# Editing a nanobody against a nematode glutathione transferase

The target was a glutathione transferase from Nematoda.

Target sequence: MVHEYKLSYFPIRGLAESIRLMLHDNEVTFVDDRISKEDWPKFKPKMQFGQMPCLYDNGVQYVQSGAIIRHLARQIGMYGSDEHEATMADMMYEGVGDIRNKYAKLIYTDYSEENKAKFISELIPPNLESFEKLLGGKKFVCGDKVLYQFNFLFCVTFADYALFEILDCLVVLSSTILDKYPHLKAYHAAFGNRPHLKAYMNSDLRKNAKINGNGIQ

Starting nanobody, numbered sequentially along the chain: QVQLVESGGGSVQAGGSLRLSCAASGNIDSIVIMGWFRQAPGKEREGVAALIVISGKTYYADSVKGRFTVSLDNAKNTVYLQMNSLKPEDTALYYCAAKAADEYGGGGLIGYFNYWGQGTQVTVSA

Computed backbone of the complex, before any changes:
């Protein structure tokens, strides 16, 4: 029942940050192994698909950020309390992926002030509108159903860390981007104030890391 | 399959201490959460404490915070409940429970846990 974790990724938030948020918020010990761009060519051949993030769990390699976060979520109880909630978490995680794909396209392929304005005003609003409706004032993606004896043990899922991270990236892109979405705005503020998450977010590791590999944010 | 066996129950006067043990056997590598529950006569079974195996992070019912401590000995595959400053209202049958990875039962707190022990009686005299 003992697990030694090492998470290897670039020294950026990127695809690893939602995993780091979940591990920190749940006080899971892990080695945060940050591989420089200079060193990456040495590590790339060792990766199953030639990409990071990579998790070592007692020496066993797991790749793909979505597989990694789900593996860890099962081990710490962050995958819902029944099959419906597990499916909702999966569905919401994939929906965050849709947002991240549009965000990544702007950042890495199409960045300009004109395209940023179009992203904010036209491209992302349908996604944010859908999440605003689905969230509907709930504290967590799977709802407010807290097993009252154990506060927060079974309410939070891996999808919440993914949603929080992408919303935080969007707020860095434009500080007013959530103003039309009162549920998402309240969610972002409240989730970010969770004690262990807030402690990590105030750390030098979080504050000094860039979001994206090209430095655009 | 996982088997859970509780021990350490008994009678004690108010203010006293007891330590409960829960030995896990079988497919124990599948266990991700260990919990302690209790049921007083005429009451529903309620959660007392829980421990996340990987992190050692613990959770307590408000009624026992500061008095009870849950801990895990990985070498013995045994979870403990140290109960201090015991009160008559702590009198109950105490159960150990385990959540296995990728197993879902019925809803609610009780249905969330897949495996249960037989229970051990704790009686606290005034």

All structures and binding outcomes were computed, not measured.

## Round 1: F113W

The F113W variant was predicted to engage the target far less strongly than the starting design did. Binder Phe113, in CDR3, had made no consistent target contact, and with tryptophan there the complex could not be modelled reliably. The larger ring may have disturbed the loop, although the contacts did not show a cause. The edit was dropped.

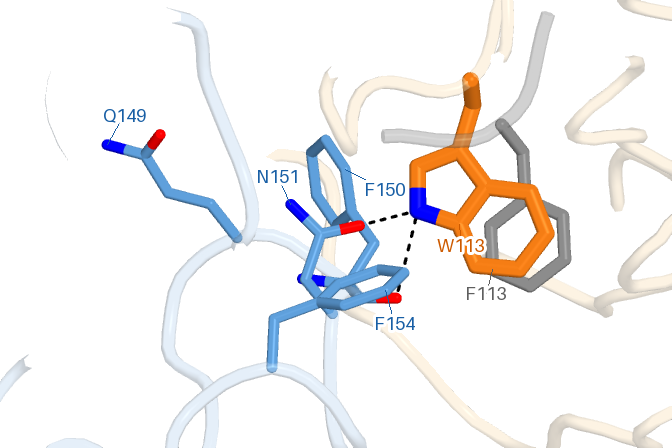
F113W near target Gln149, Phe150 and Phe154, with the old side chain in gray, the new one in orange and target residues in blue. In every panel, a dashed line is a polar contact in that particular model; some don't hold up in repeat predictions, and the text doesn't count them.

## Round 2: Y112F/F113Y

With Y112F/F113Y in place, the binder was predicted to underperform the working design. Tyr112 in CDR3 had rested against target Ser81 and Phe154. The pair effectively moved a hydroxyl from one ring to the next, and no dependable binding arrangement emerged. Neither edit could be blamed individually, and the starting sequence remained the working design.

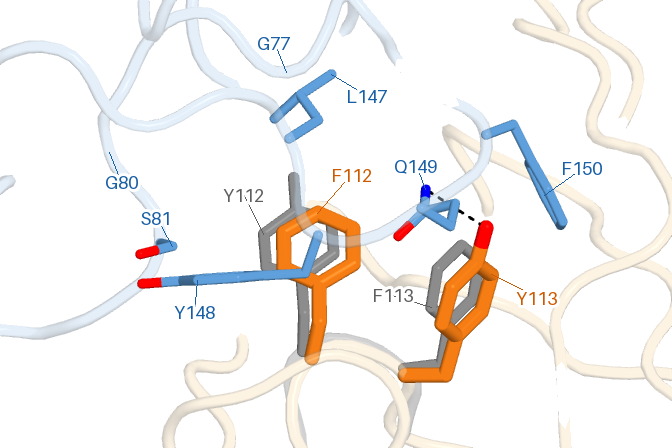
Y112F/F113Y with target Gly77, Gly80, Ser81 and Leu147 through Phe150.

## Round 3: I54R

The I54R variant looked, in prediction, like a much worse binder than the working design. Ile54 in CDR2 had lain against target His3, Tyr5 and Gln75, whereas the arginine variant had no well-defined position on the target. A long, charged side chain probably fitted poorly where a compact hydrophobic one had met the rings of His3 and Tyr5. Isoleucine was retained.

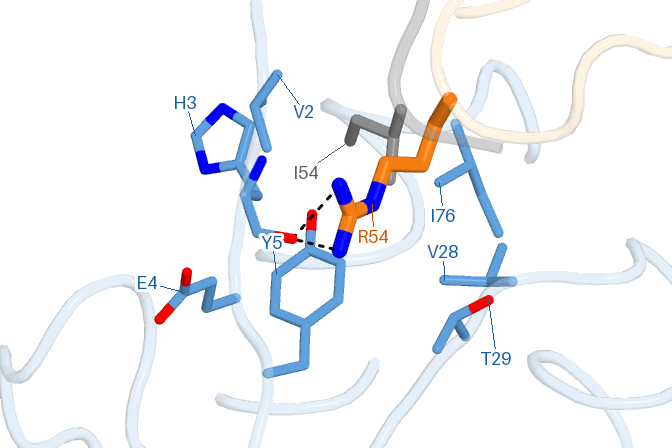
I54R with target His3, Tyr5, Val28 and Ile76.

## Round 4: K57L/Y104L

In the model, K57L/Y104L appeared to leave the binder better at binding the target. In CDR2, Lys57 had formed a salt bridge with target Glu27, while Leu57 instead lay against Asn26, Glu27 and His196. In CDR3, Tyr104 had contacted target Asp82, and Leu104 met Glu83 at the neighboring helix.

Hydrogen bonds also appeared from binder Ser55, Gly105 and Tyr112 to the backbones of target Asn26, Ser81 and Gly77, respectively, while binder Leu109 lost contact with Leu147. The closer fit may have outweighed the lost salt bridge, since exposed charge pairs often contribute little. Both edits entered the working design, their separate effects unresolved.

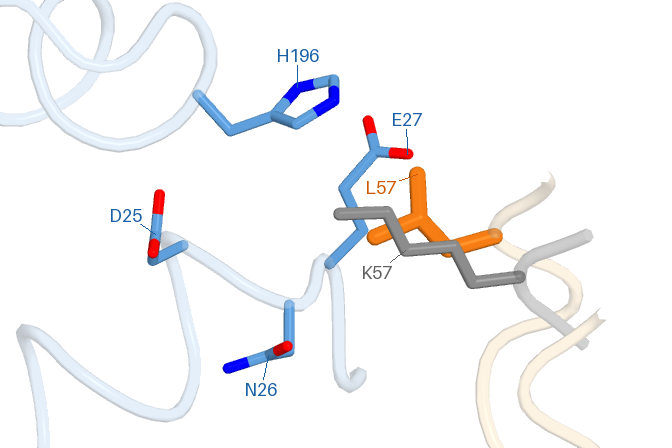
K57L with target Asp25, Asn26, Glu27 and His196.

## Round 5: A101F/G105R

The binder with A101F/G105R was a far weaker predicted hit than the working design. In CDR3, Ala101 had only grazed target Arg74, and the backbone of Gly105 had hydrogen-bonded to that of Ser81. The variant could not be placed with confidence. Replacing glycine may have restricted the loop's shape, or the rigid phenyl ring may have been hard to accommodate. Both edits were discarded.

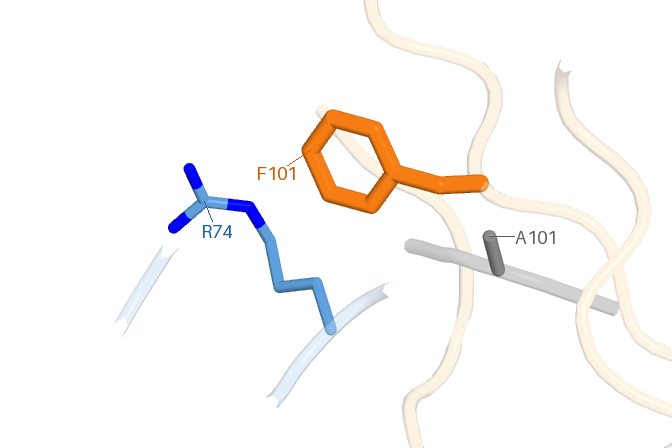
A101F beside target Arg74.

## Round 6: L104F/Y112F

For variant L104F/Y112F, predicted affinity increased relative to the working design. Leu104 had contacted target Glu83, and Phe104 reached Ala86 as well, suggesting that the flat ring covered more of that helix. Phe112 stayed against target Gly80 and Ser81 but lost the tyrosine's hydrogen bond to Gly77 and its contact with Phe154.

Y112F had also been part of the unfavorable pair in round 2, so its value could not be read apart from its partner edit. Both substitutions were carried forward.

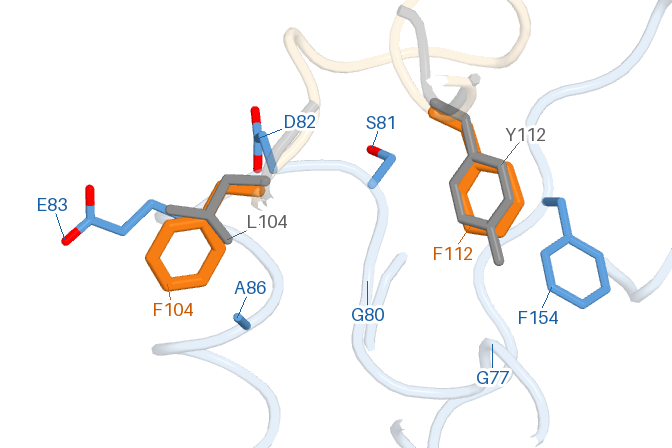
L104F/Y112F with target Gly80, Ser81, Glu83, Ala86 and Phe154.

## Round 7: I28T/G106S

The I28T/G106S variant engaged the target more strongly in the prediction than the working design did. Neither isoleucine nor threonine at CDR1 position 28 made lasting target contact, and Ser106 in CDR3 only brushed target Ser81 and Asp82, as glycine had. The contacts therefore did not explain the gain. Both edits were kept.

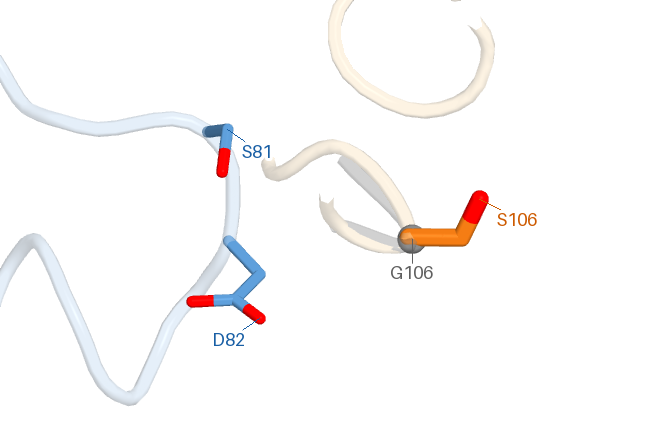
G106S beside target Ser81 and Asp82.

## Round 8: I33E/A50F

With I33E/A50F in place, the binder was expected to underperform the working design by a wide margin. Ile33 in CDR1 had contacted target Leu153, and Ala50 in CDR2 had contacted Phe150, both on a hydrophobic helical surface. No reliable complex was obtained after the change. Glutamate would be costly to bury there, and phenylalanine may have overfilled the space that alanine occupied. The pair was rejected.

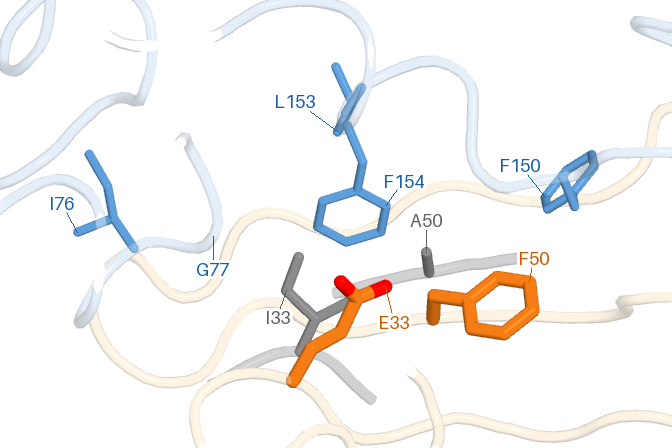
I33E/A50F with target Ile76, Phe150, Leu153 and Phe154.

## Round 9: S106I

S106I looked like a far worse binder than the working design in the computed comparison. Ser106 had skimmed target Ser81 and Asp82, whereas Ile106 pressed against Arg74. Binder Phe113 gained contact with target Phe154, but the backbones of binder Gly107 and Gly108 lost their hydrogen bonds to Ser81. The bulky, branched side chain probably pulled this stretch of CDR3 out of register, at a cost the new contacts did not repay. Serine stayed.

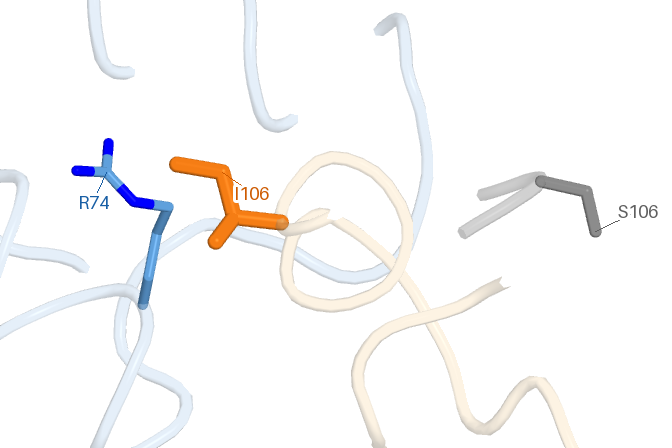
S106I near target Arg74, with the old binder laid onto the new pose.

## Round 10: S55V/A101G

In the model, S55V/A101G appeared to leave the binder worse at binding the target. Ser55 in CDR2 had hydrogen-bonded to the backbone of target Asn26 and touched Glu27 and Val28. Valine, which has no hydroxyl, kept only the Val28 contact, and binder Leu57 lost Asn26. Gly101, like alanine, scarcely reached Arg74.

Binder Ile54 gained a backbone hydrogen bond with target His3 and contact with Gln75. The weakened hold on Asn26 plausibly mattered more, although glycine could also have loosened CDR3. Neither edit was adopted.

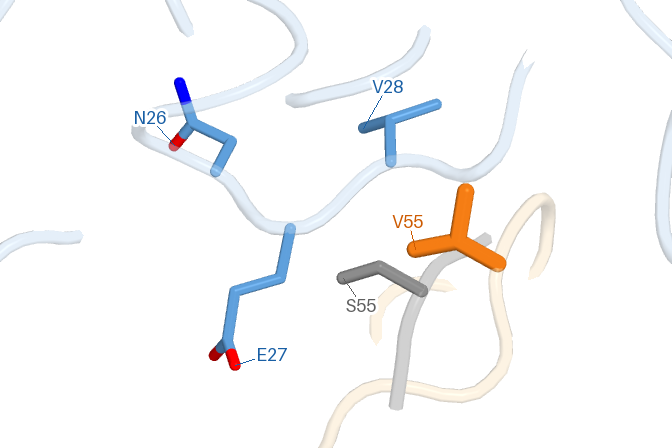
S55V with target Asn26, Glu27 and Val28.

## Round 11: F104L/L109W

The binder with F104L/L109W was a weaker predicted hit than the working design. Phe104 had by then spanned target Asp82, Glu83 and Ala86, but leucine kept only Glu83. Leu109 in CDR3 had nestled against target Leu147, Phe150 and Phe154, whereas tryptophan met Tyr148 and Phe154. Binder Ile52 gained Leu153, and Phe113 gained Phe154. Reduced helix coverage at 104, the departure from Phe150 at 109, or both may have caused the decline. The working design was unchanged.

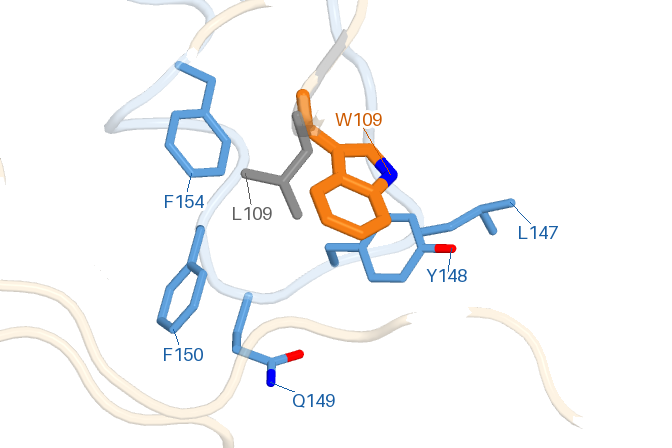
L109W with target Leu147, Tyr148, Phe150 and Phe154.

## Round 12: F104K/F112H

For variant F104K/F112H, predicted affinity fell sharply relative to the working design. The edits replaced the phenyl rings lying against target Asp82, Glu83 and Ala86 and against Gly80 and Ser81, and the binder's placement became uncertain. Lysine might have been expected to suit the acidic residues, but any attraction apparently did not make up for the loss of nonpolar surface in this pair. Both phenylalanines were retained.

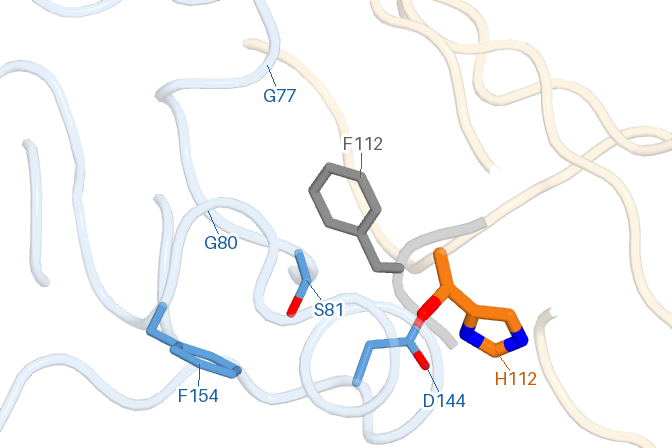
F112H with target Gly77, Gly80, Ser81 and Phe154.

## Round 13: F104T/L109Y

The F104T/L109Y variant was predicted to engage the target much less strongly than the working design did. Thr104 kept none of phenylalanine's contacts, and Tyr109 sat against target Ser81 and Asp82, away from leucine's hydrophobic partners Leu147, Phe150 and Phe154. Binder Gly107 and Gly108 lost their hydrogen bonds to Ser81, and Ile52 lost Ile76, while Val53 picked up Met1. These changes suggested that CDR3 had been displaced from its anchoring points. The pair was set aside.

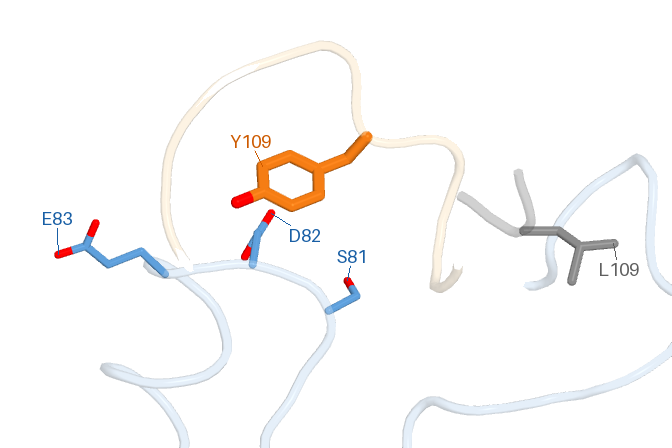
L109Y near target Ser81, Asp82 and Glu83, with the old binder laid onto the new pose.

## Round 14: F104Y/F112R

With F104Y/F112R in place, the binder fell far short of the working design in prediction. No trustworthy model emerged to show what became of Phe104's contacts with target Asp82, Glu83 and Ala86, or Phe112's with Gly80 and Ser81. Tyrosine at 104 had been compatible with the starting complex, making the charged Arg112 the likelier cause, though it was not tested alone. Neither edit was kept.

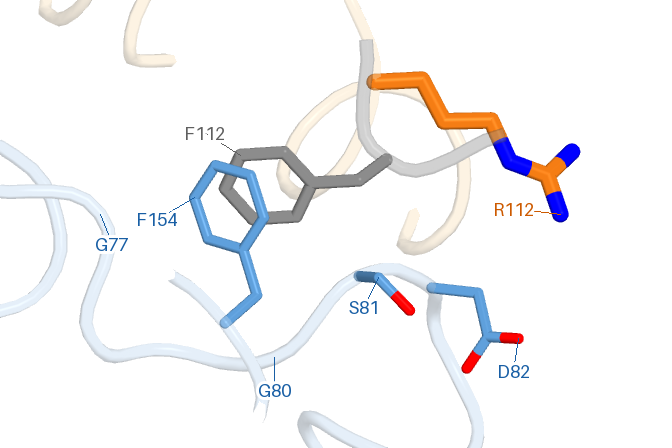
F112R with target Gly80, Ser81, Asp82 and Phe154.

## Round 15: A101K

A101K looked like a better binder than the working design in the prediction. Ala101 had been at the fringe of target Arg74, and lysine made similarly marginal contact with Arg74 and Gln75, without a salt bridge. Elsewhere, binder Val32 gained target Ile76, Ile52 gained Leu153 and Phe113 gained Phe154. The benefit may thus have been indirect, through closer hydrophobic seating, although the Ile52 and Phe113 contacts had also appeared in the weaker variant of round 11. A101K joined the working design.

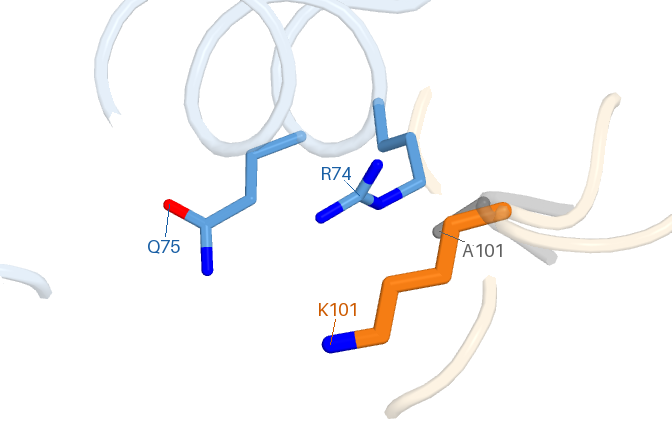
A101K beside target Arg74 and Gln75.

## Round 16: L57D/G107R

In the model, L57D/G107R appeared to leave the binder far worse at binding the target. Leu57 had lain against target Asn26, Glu27 and His196, and Gly107 had shared a backbone hydrogen bond with Ser81. The variant yielded no credible binding geometry. Aspartate may have been repelled by target Asp25 and Glu27, and arginine may have distorted the glycine-rich part of CDR3. Both edits were dropped.

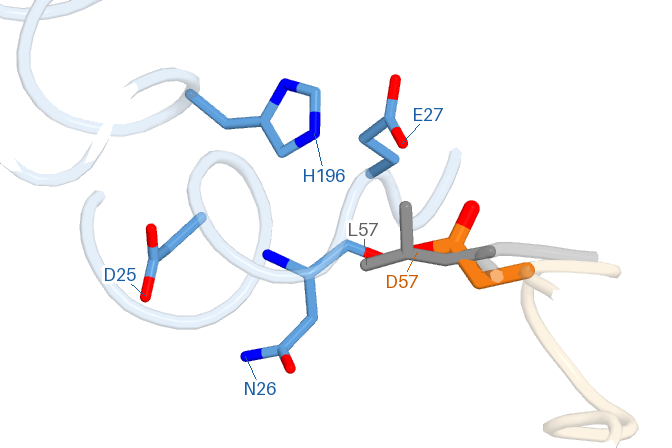
L57D with target Asp25, Asn26, Glu27 and His196.

## Overall best design

The best design came from round 15 and carried I28T/K57L/A101K/Y104F/G106S/Y112F. It was predicted to bind far better than the starting nanobody, with a confidently modelled interface.

Final sequence: QVQLVESGGGSVQAGGSLRLSCAASGNTDSIVIMGWFRQAPGKEREGVAALIVISGLTYYADSVKGRFTVSLDNAKNTVYLQMNSLKPEDTALYYCAAKAKDEFGSGGLIGFFNYWGQGTQVTVSA

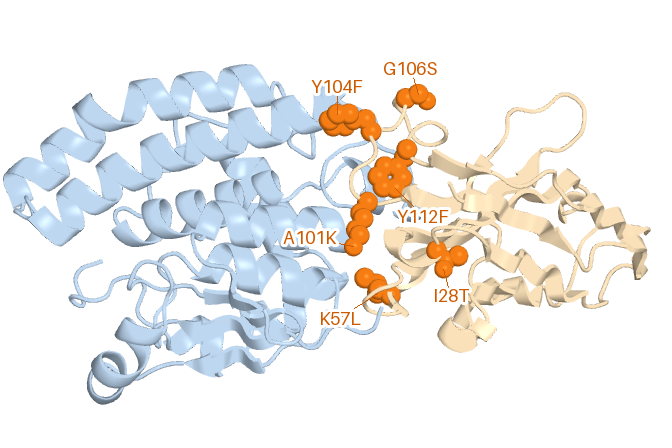
The whole final complex, with the target in pale blue, the binder in pale orange and side chains that differ from the start as orange spheres.

## What the target wants from a binder

The predictions favored hydrophobic side chains of fitting size over target Ile76, Phe150, Leu153 and Phe154. Binder Val32, Ile33, Ala50, Ile52, Tyr59, Leu109, Phe112 and Phe113 covered this surface. Near the target's N-terminus, they favored Ile54 against His3 and Tyr5, a small hydrogen-bonding residue at 55 for the Asn26 backbone, and leucine at 57 beside Glu27 and His196.

In CDR3, the preferred combination placed phenylalanine at 104 across target Asp82, Glu83 and Ala86, a small residue at 106, and glycines at 107 and 108 with their backbones bonded to Ser81. Lysine was favored over alanine at 101. Binder Asp102 formed a salt bridge with target Arg74, and framework Asp62 hydrogen-bonded to Gln149, although neither was varied.

The clearest changes to avoid, each predicted to be strongly harmful alone, were arginine at 54, isoleucine at 106 and tryptophan at 113. Paired edits argued more tentatively against acidic residues at 33 or 57, valine at 55, large rings at 50, 101 or 109, arginine at 105 or 107, lysine or threonine at 104, and histidine or arginine at 112.